Side-chain changes in a minibinder against ribosomal protein uS8

The target was small ribosomal subunit protein uS8 from Candidatus Vogelbacteria.

Target sequence: MDPIAQMLTSLKNAAMARKTEVVIPFSKVKMAMAEILEREGYLVSAVKKGKKMRHFIYCELAYQTDNPRLQEVKRVSKLSKRVYAGYQELHPVRQGRGLTIVSTPHGLLTDKQARIAKVGGEVLCQIW

Starting binder sequence: GAEELQRKIEAAFYKLADRLSKEVDDVEELSEEQKEKIYEAIEDEMNRAEEILFGMLQEENPDFDAVIELFEEKYKNLEELNERLIEEALANQ

Computed backbone of the complex, before any changes:
């Protein structure tokens, strides 16, 4: 099971239902993803809360004119078929209006960040 | 149904986390940094267990008996992991 794909699906479903907040079980990789989404404007905020051994990420969904900023999540790399790309192969998604999320030795990066850092990796998903 | 079993599993793991964290807290010989590493490791493993179990519950026609059996296995594994991590931390002082 891909925990990032599960997280993004939960956020998308909540956005389609017009929810204001989603609570997700914490992990370092999920927090890294949430921080990317916040920085890129898909989330208004992402806050880690909880107690020892049971933290959660409180994600406030972003909307523009009653439409969620998070419209779609496309899973790319799967256990049945892993997908890798070099940084030169990472092209803008939807003419720059979306993101490709890449797992690299430097952690989770967007396609833009991966190109700037000149690193490639496993292409996890595309978001728009 | 699947939603009720998921809620029961969530409640059980929540209570387990409370108990295991107290077991770590009670070990006065451990530094706060050592305790934090144990909390984090257990949390990570518990979340992985939930992902597997809840993934099984999301299947069409889930096998509830298999989920319960695996849950009991994961529960025990978390208890054993907590004990092992405490022992390892004490051995490294």
């Amino acid at each position: 099971m891909d925990p990032i794909a599960q997280m993004l699906t939960s956020l998308k479903n909540a956005a389609m239902a017009r929810k204001t907040e989603v609570v997700i079980p914490f992990s370092k990789v999920k927090m890294a993803m949430a921080e990317i989404l916040e920085r890129e404007g898909y989330l208004v905020s992402a806050v880690k809360k909880g107690k020892k051994m049971r933290h959660f990420i409180y994600c406030e969904l972003a909307y523009q004119t009653d439409n969620p900023r998070l419209q779609e999540v496309k899973r790319v790399s799967k256990l049945s078929k892993r997908v890798y790309a070099g940084y030169q192969e990472l092209h803008p998604v939807r003419q720059g209006r979306g993101l490709t999320i890449v797992s690299t030795p430097h952690g989770l990066l967007t396609d833009k960040q991966a190109r700037i850092a000149k690193v490639g990796g496993e292409v996890l998903c595309q978001i728009w | 149904g699947a939603e009720e079993l998921q809620r029961k599993i969530e409640a059980a793991f929540y209570k387990l986390a409370d108990r295991l964290s107290k077991e770590v807290d009670d070990v006065e010989e451990l530094s706060e940094e050592q305790k934090e590493k144990i909390y984090e490791a257990i949390e990570d493993e518990m979340n992985r267990a939930e992902e597997i179990l809840f993934g099984m519950l999301q299947e069409e026609n889930p096998d509830f008996d298999a989920v319960i059996e695996l849950f009991e296995e994961k529960y025990k594994n978390l208890e054993e992991l907590n004990e092992r991590l405490i022992e390892e931390a004490l051995a490294n002082q």

All structures and binding outcomes described here were predicted computationally, and none was measured.

The first candidate changed binder tyrosines 14 and 39 to proline, leucine 20 to aspartate and glutamate 40 to serine. It was expected to have far lower affinity than the starting design, which remained the incumbent. No reliable pose emerged. The original residues had touched target Lys51, Lys52, Met53 and Lys28, and the prolines probably also disrupted two binder helices.

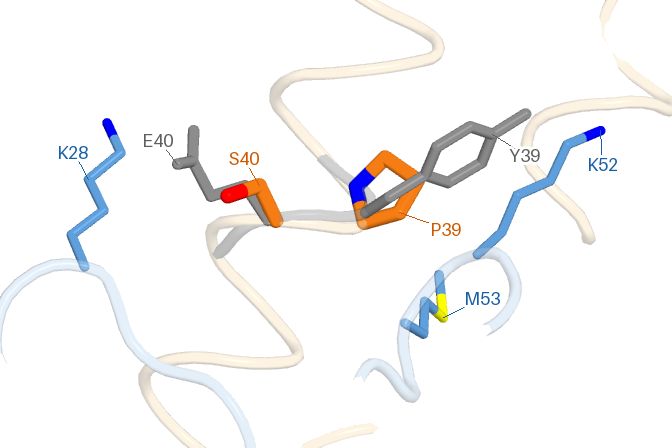
Tyrosine 39 to proline and glutamate 40 to serine, overlaid on the incumbent's pose near target Lys28, Lys52 and Met53, with old side chains gray, new ones orange and target residues blue. Each close-up shows one of several predicted models, with close polar atoms joined by dashes; the description keeps to bonds found in a majority of the models.

Following changes of tyrosine 39 to serine and glutamate 43 to threonine, predicted binding was greatly reduced, and the complex could not be modelled confidently. Binder Tyr39 had rested against target Lys52 and Met53, while Glu43 had hydrogen-bonded to target His55, including its backbone. The shorter replacements probably could not reach as far.

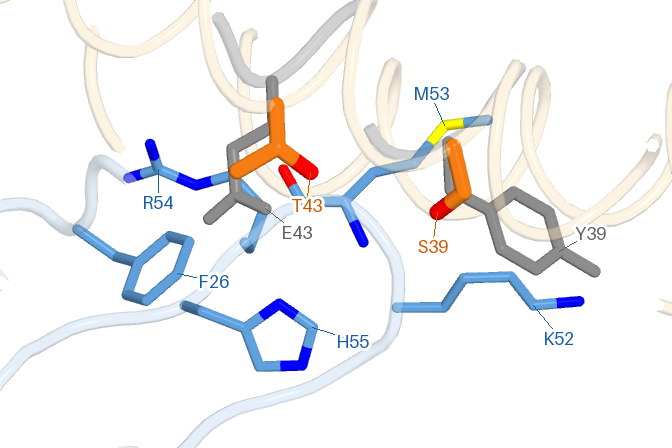
Tyrosine 39 to serine and glutamate 43 to threonine, with target Lys52 to His55.

Computationally, the binder carrying serine 21 to aspartate and lysine 76 to glutamate bound less favorably than the incumbent. Binder Asp21 kept the serine's contact with target Met53 and added Lys52 without forming a salt bridge, while position 76 had no lasting contact. These contacts did not explain the loss.

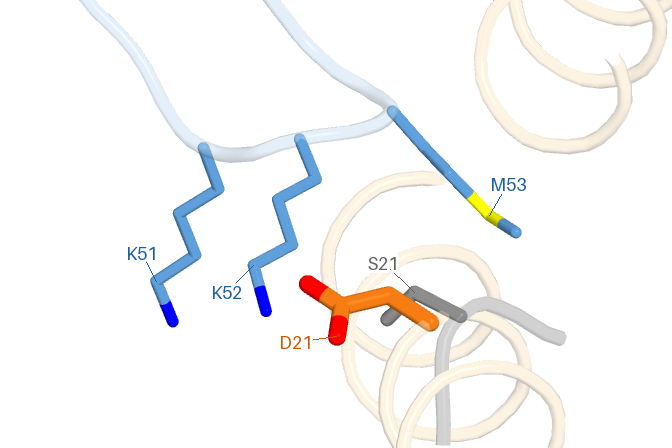
Serine 21 to aspartate, with target Lys51, Lys52 and Met53.

With tyrosine 14 changed to lysine, lysine 15 to alanine, asparagine 47 to threonine and glutamate 51 to aspartate, the predicted advantage went to the candidate, which became the incumbent. Binder Thr47 kept a hydrogen bond to the backbone of target Phe26 but lost the one to Arg54. Binder Asp51 retained the salt bridge to target Lys30 and gained contact with Pro3. Position 14 let go of target Lys51, and position 15 remained unengaged. Shorter residues may have seated the second helix more closely, but no change was isolated.

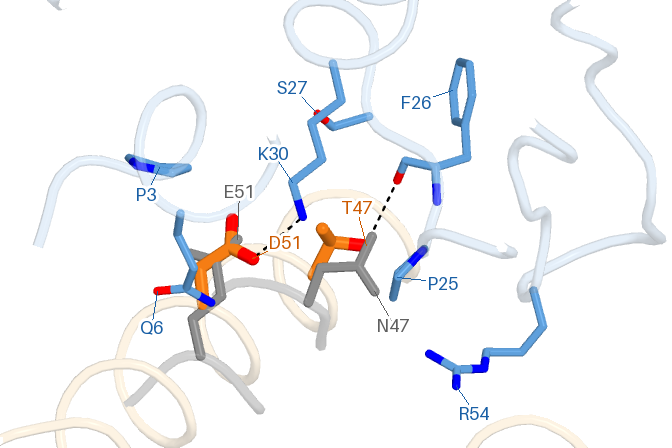
Asparagine 47 to threonine and glutamate 51 to aspartate, with target Pro3, Phe26, Lys30 and Arg54.

Changing tyrosine 39 alone to alanine was expected to lower affinity. Binder Ala39 still touched target Lys52 and Met53, but binder Ser21 lost contact with Lys52. A methyl group presumably covered these long side chains less well than an aromatic ring.

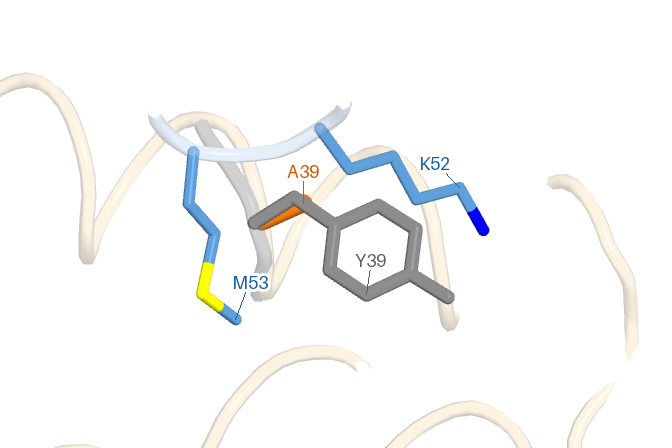
Tyrosine 39 to alanine, with target Lys52 and Met53.

After alanine 17 was changed to arginine, aspartate 25 to tyrosine, tyrosine 39 to phenylalanine and glutamate 40 to glutamine, modelled binding fell sharply, leaving no dependable pose. The acids that had paired with target Lys52 and Lys28 were gone, and binder Arg17 may have repelled target Arg54.

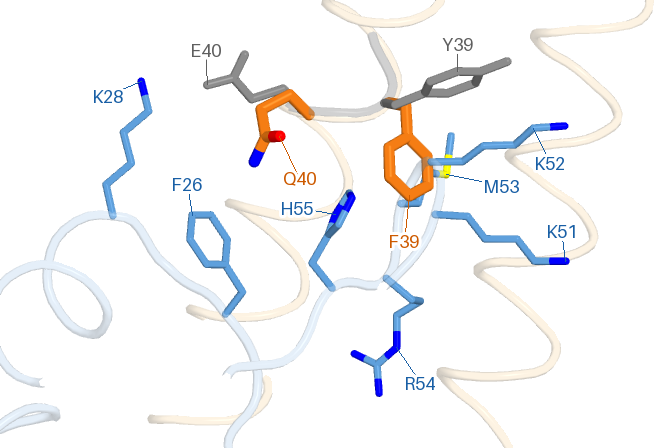
Tyrosine 39 to phenylalanine and glutamate 40 to glutamine, overlaid on the incumbent's pose near target Lys28, Lys52 and Met53.

In the model, a binder with serine 21 changed to phenylalanine, aspartate 25 to threonine, isoleucine 42 to phenylalanine and glutamate 43 to valine compared very unfavorably with the incumbent. Its placement was uncertain. Both new rings replaced residues touching target Met53 and may have crowded it, while valine's side chain could not hydrogen-bond to target His55.

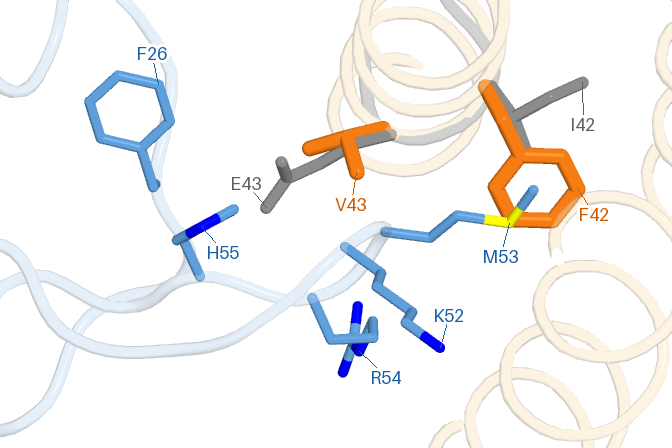
Isoleucine 42 to phenylalanine and glutamate 43 to valine, overlaid on the incumbent's pose near target Met53 and His55.

Against a candidate changing aspartate 25 to tyrosine, glutamate 43 to tryptophan, threonine 47 to arginine and aspartate 51 to threonine, the incumbent held a large predicted advantage. No convincing complex formed. The candidate had shed the acids facing target Lys52, His55 and Lys30 and added positive charge, probably a poor match for this basic surface.

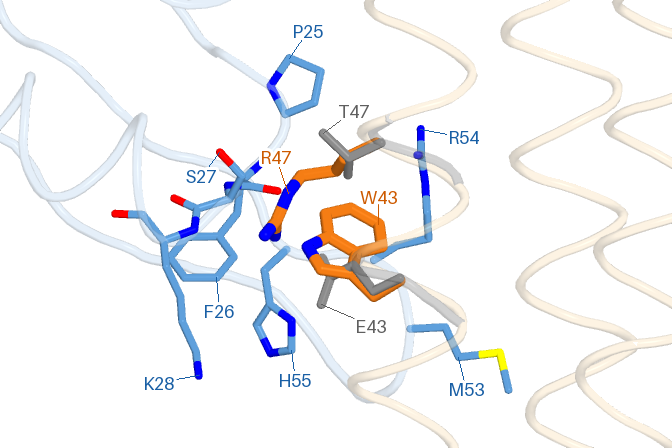
Glutamate 43 to tryptophan and threonine 47 to arginine, overlaid on the incumbent's pose near target Phe26 and His55.

Changing threonine 47 to lysine and aspartate 51 to glutamate was expected to weaken binding. Binder Lys47 lay against target Pro25 without the hydrogen bond to Phe26, and binder Glu51 kept Pro3 but lost the Lys30 salt bridge. Binder Lys14 also replaced Ala17 against target Arg54. Since Glu51 had formed that bridge in the starting design, its loss may have depended on the neighboring lysine.

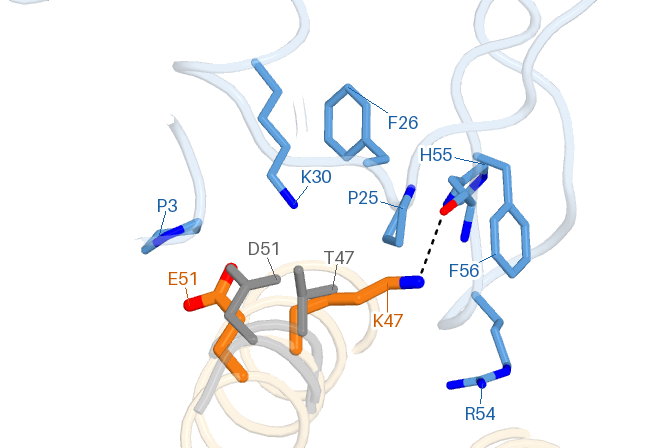
Threonine 47 to lysine and aspartate 51 to glutamate, with target Pro3, Pro25, Phe26 and Lys30.

Following changes of aspartate 25 to glutamate, glutamate 43 to threonine, and both glutamate 50 and glycine 55 to tryptophan, predicted binding was much weaker, with no trustworthy pose. The acids serving target His55 and Arg54 had been removed, and a bulky ring replaced a glycine that had only grazed target Met1 and Gln6.

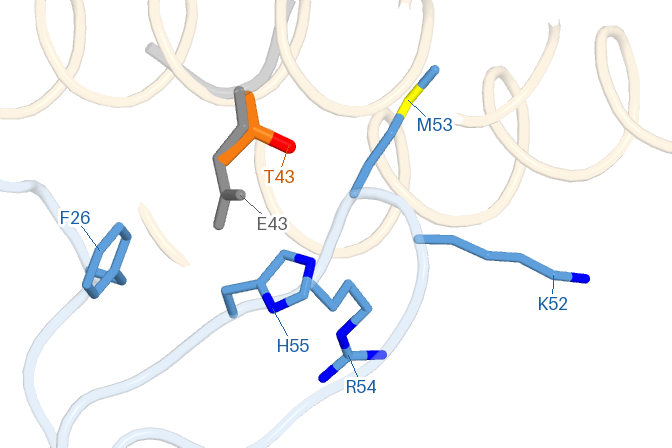
Glutamate 43 to threonine, with target Met53, Arg54 and His55.

Computationally, the binder carrying alanine 17 to leucine, tyrosine 39 to leucine, glutamate 40 to methionine and glutamate 50 to tyrosine bound far less favorably. It could not be placed reliably. Added hydrophobic surface apparently did not compensate for removing the partners of target Lys28 and Arg54.

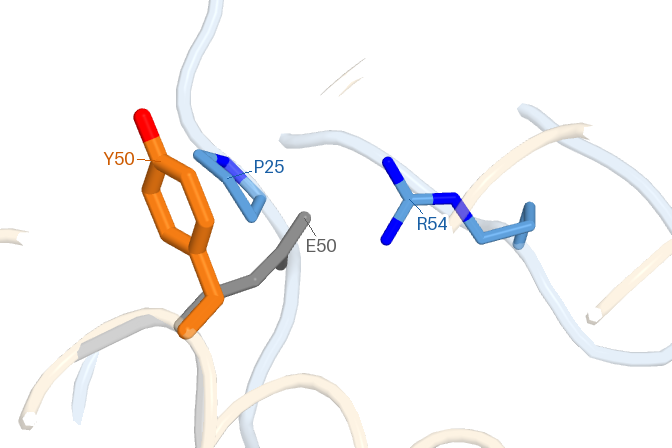
Glutamate 50 to tyrosine, overlaid on the incumbent's pose near target Pro25 and Arg54.

Leucine 20 to glutamate produced a predicted near tie, and the incumbent was retained. Binder Glu20 touched target Met53 as the leucine had, suggesting that its methylene groups sufficed there.

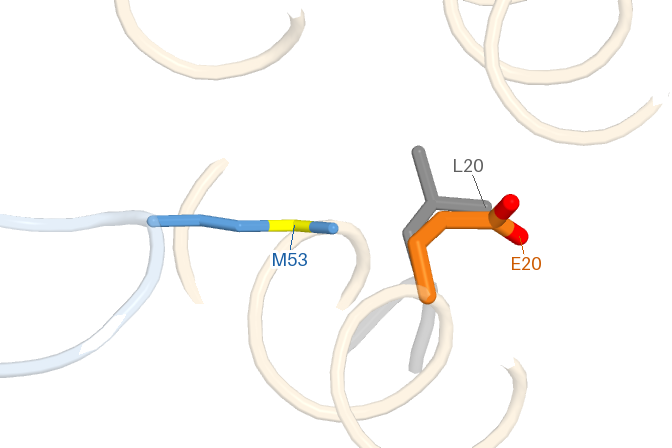
Leucine 20 to glutamate, with target Met53.

Changing alanine 17 to leucine and leucine 20 to tyrosine was expected to reduce affinity. Binder Leu17 added target Met53 to its Arg54 contact, and Tyr20 stayed on Met53, but binder Ser21 lost both Lys52 and Met53. The added bulk may have held the first helix away from this target loop.

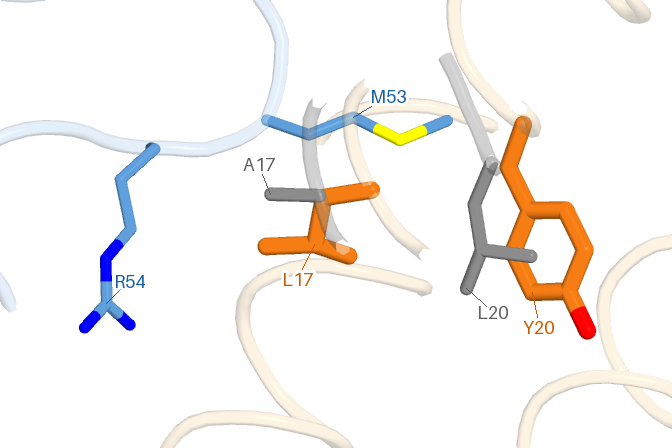
Alanine 17 to leucine and leucine 20 to tyrosine, with target Met53 and Arg54.

After glutamates 3 and 50 were both changed to aspartate, predicted binding was enhanced, and this candidate became the incumbent. Binder Asp50 preserved the salt bridge with target Arg54 and newly touched Pro25. Position 3 had no persistent target contact, making the shorter acid at 50 the likelier, though unproven, cause.

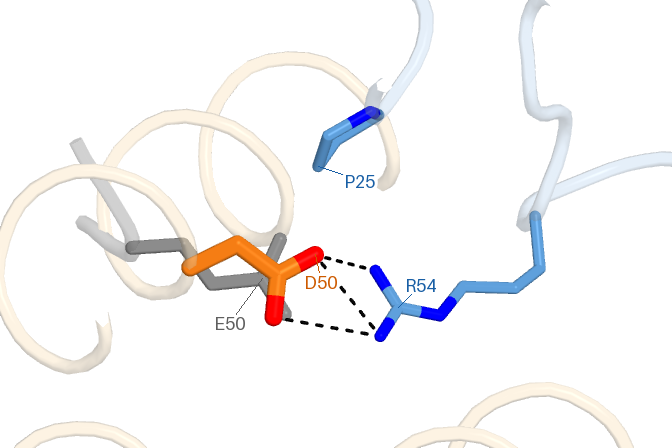
Glutamate 50 to aspartate, with target Pro25 and Arg54.

In the model, the binder with phenylalanine 13 changed to isoleucine, isoleucine 42 to phenylalanine, glutamate 43 to alanine and aspartate 50 to glutamate bound much less favorably. Binder Ile13 made fuller contact with target Arg54, Phe42 stayed on Met53, and Glu50 kept its salt bridge but left Pro25. Binder Ala43 lost the hydrogen bonds to target His55 and the contact with Arg54, plausibly the greatest cost.

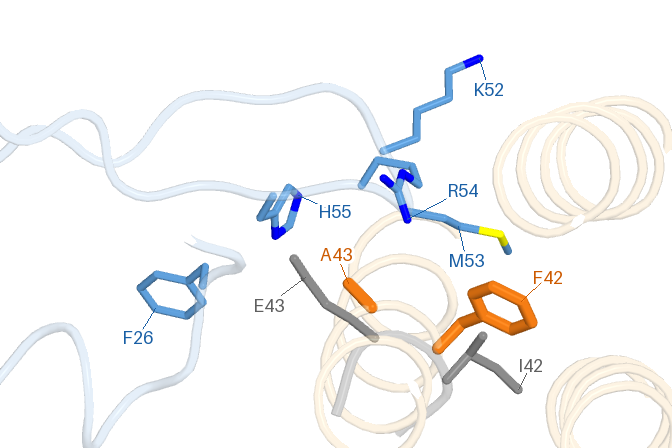
Isoleucine 42 to phenylalanine and glutamate 43 to alanine, with target Met53, Arg54 and His55.

With tyrosine 39 changed to glutamate and threonine 47 to glutamine, the predicted advantage lay heavily with the incumbent. Binder Glu39 gained a salt bridge to target Lys52, but Gln47 touched target Pro25 and Phe26 without the backbone hydrogen bond. Binder Ser21 and Asp50 lost target Lys52 and Pro25 respectively, while Ala17 gained Met53. The new charge pair apparently could not replace the ring and the hydrogen bond together.

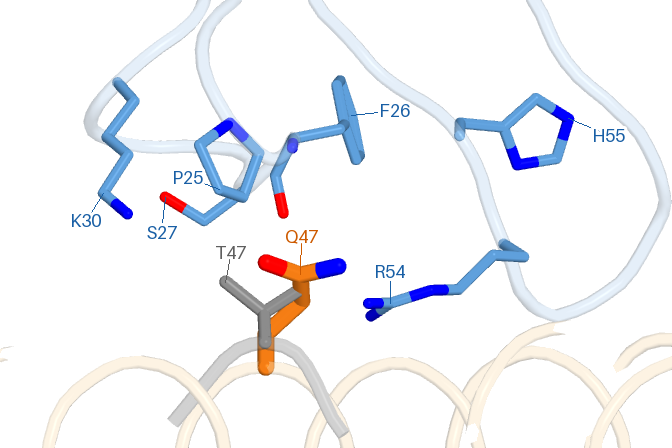
Threonine 47 to glutamine, with target Pro25 and Phe26.

Changing methionine 46 to isoleucine was expected to raise affinity, and the candidate became the incumbent. Like methionine, binder Ile46 lay against target Arg54, which now also formed a salt bridge with binder Glu10. Binder Ala17 shifted from Arg54 to target Met53, and Asp50 left target Pro25. The shorter, branched side chain may have let the arginine settle between Glu10 and Asp50.

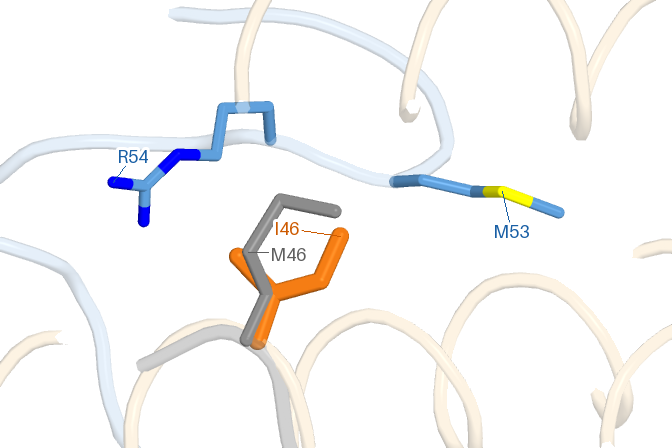
Methionine 46 to isoleucine, with target Met53 and Arg54.

Following changes of aspartate 25 to glutamate and glutamate 43 to glutamine, predicted binding was reduced. Binder Glu25 only brushed target Lys52, losing the salt bridge. Binder Gln43 kept the hydrogen bonds to target His55 but lost contact with Arg54. Either the extra length at 25 or the missing charge at 43 could have been responsible.

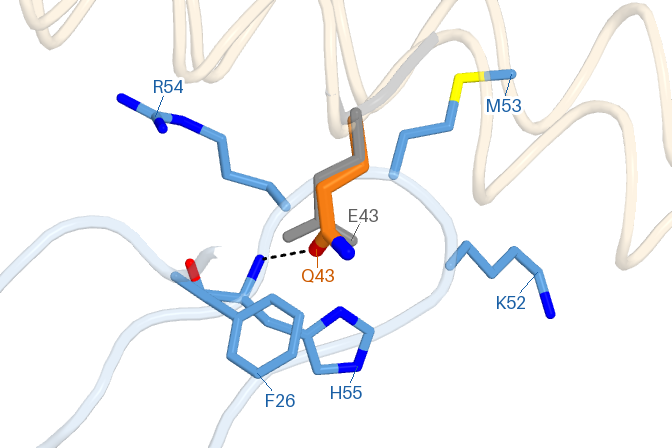
Glutamate 43 to glutamine, with target Met53, Arg54 and His55.

The best design overall carried Asp3, Lys14, Ala15, Ile46, Thr47, Asp50 and Asp51 as its changes. It was predicted to bind far better than the starting design, with a confidently modelled interface.

Final binder sequence: GADELQRKIEAAFKALADRLSKEVDDVEELSEEQKEKIYEAIEDEITRADDILFGMLQEENPDFDAVIELFEEKYKNLEELNERLIEEALANQ

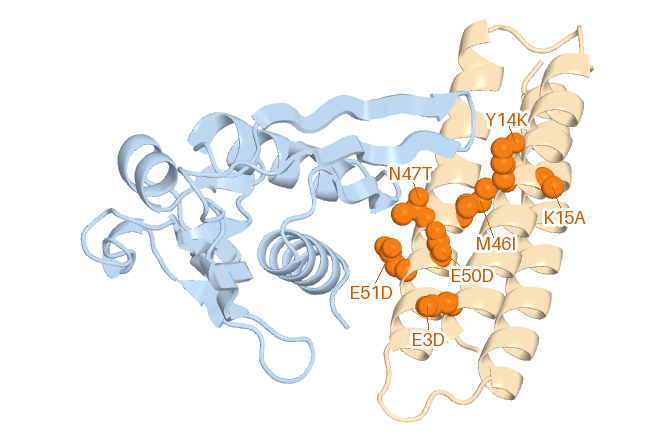
The final complex, with the target pale blue, the binder pale orange and side chains that differ from the start as orange spheres.

Overall, the predictions favored binder acids matched to the target's basic residues: Asp25 to Lys52, Glu40 to Lys28, Asp51 to Lys30, and Glu10 and Asp50 to Arg54. They also favored hydrogen bonds to the target backbone, from binder Glu43 to His55 and from the compact Thr47 to Phe26. Every candidate that replaced Glu43 fared worse, although always alongside other changes. Single changes supported tyrosine over alanine at binder position 39, against target Lys52 and Met53, and isoleucine over methionine at 46, against target Arg54. Binder Ala17, Leu20, Ser21 and Ile42 completed the cover of target Met53, with position 20 tolerating glutamate, and binder Phe54 rested on target Gln6. The predictions disfavored candidates that put prolines in the helices, added bulk around target Met53, placed long side chains at binder position 47 or traded paired acids for neutral residues.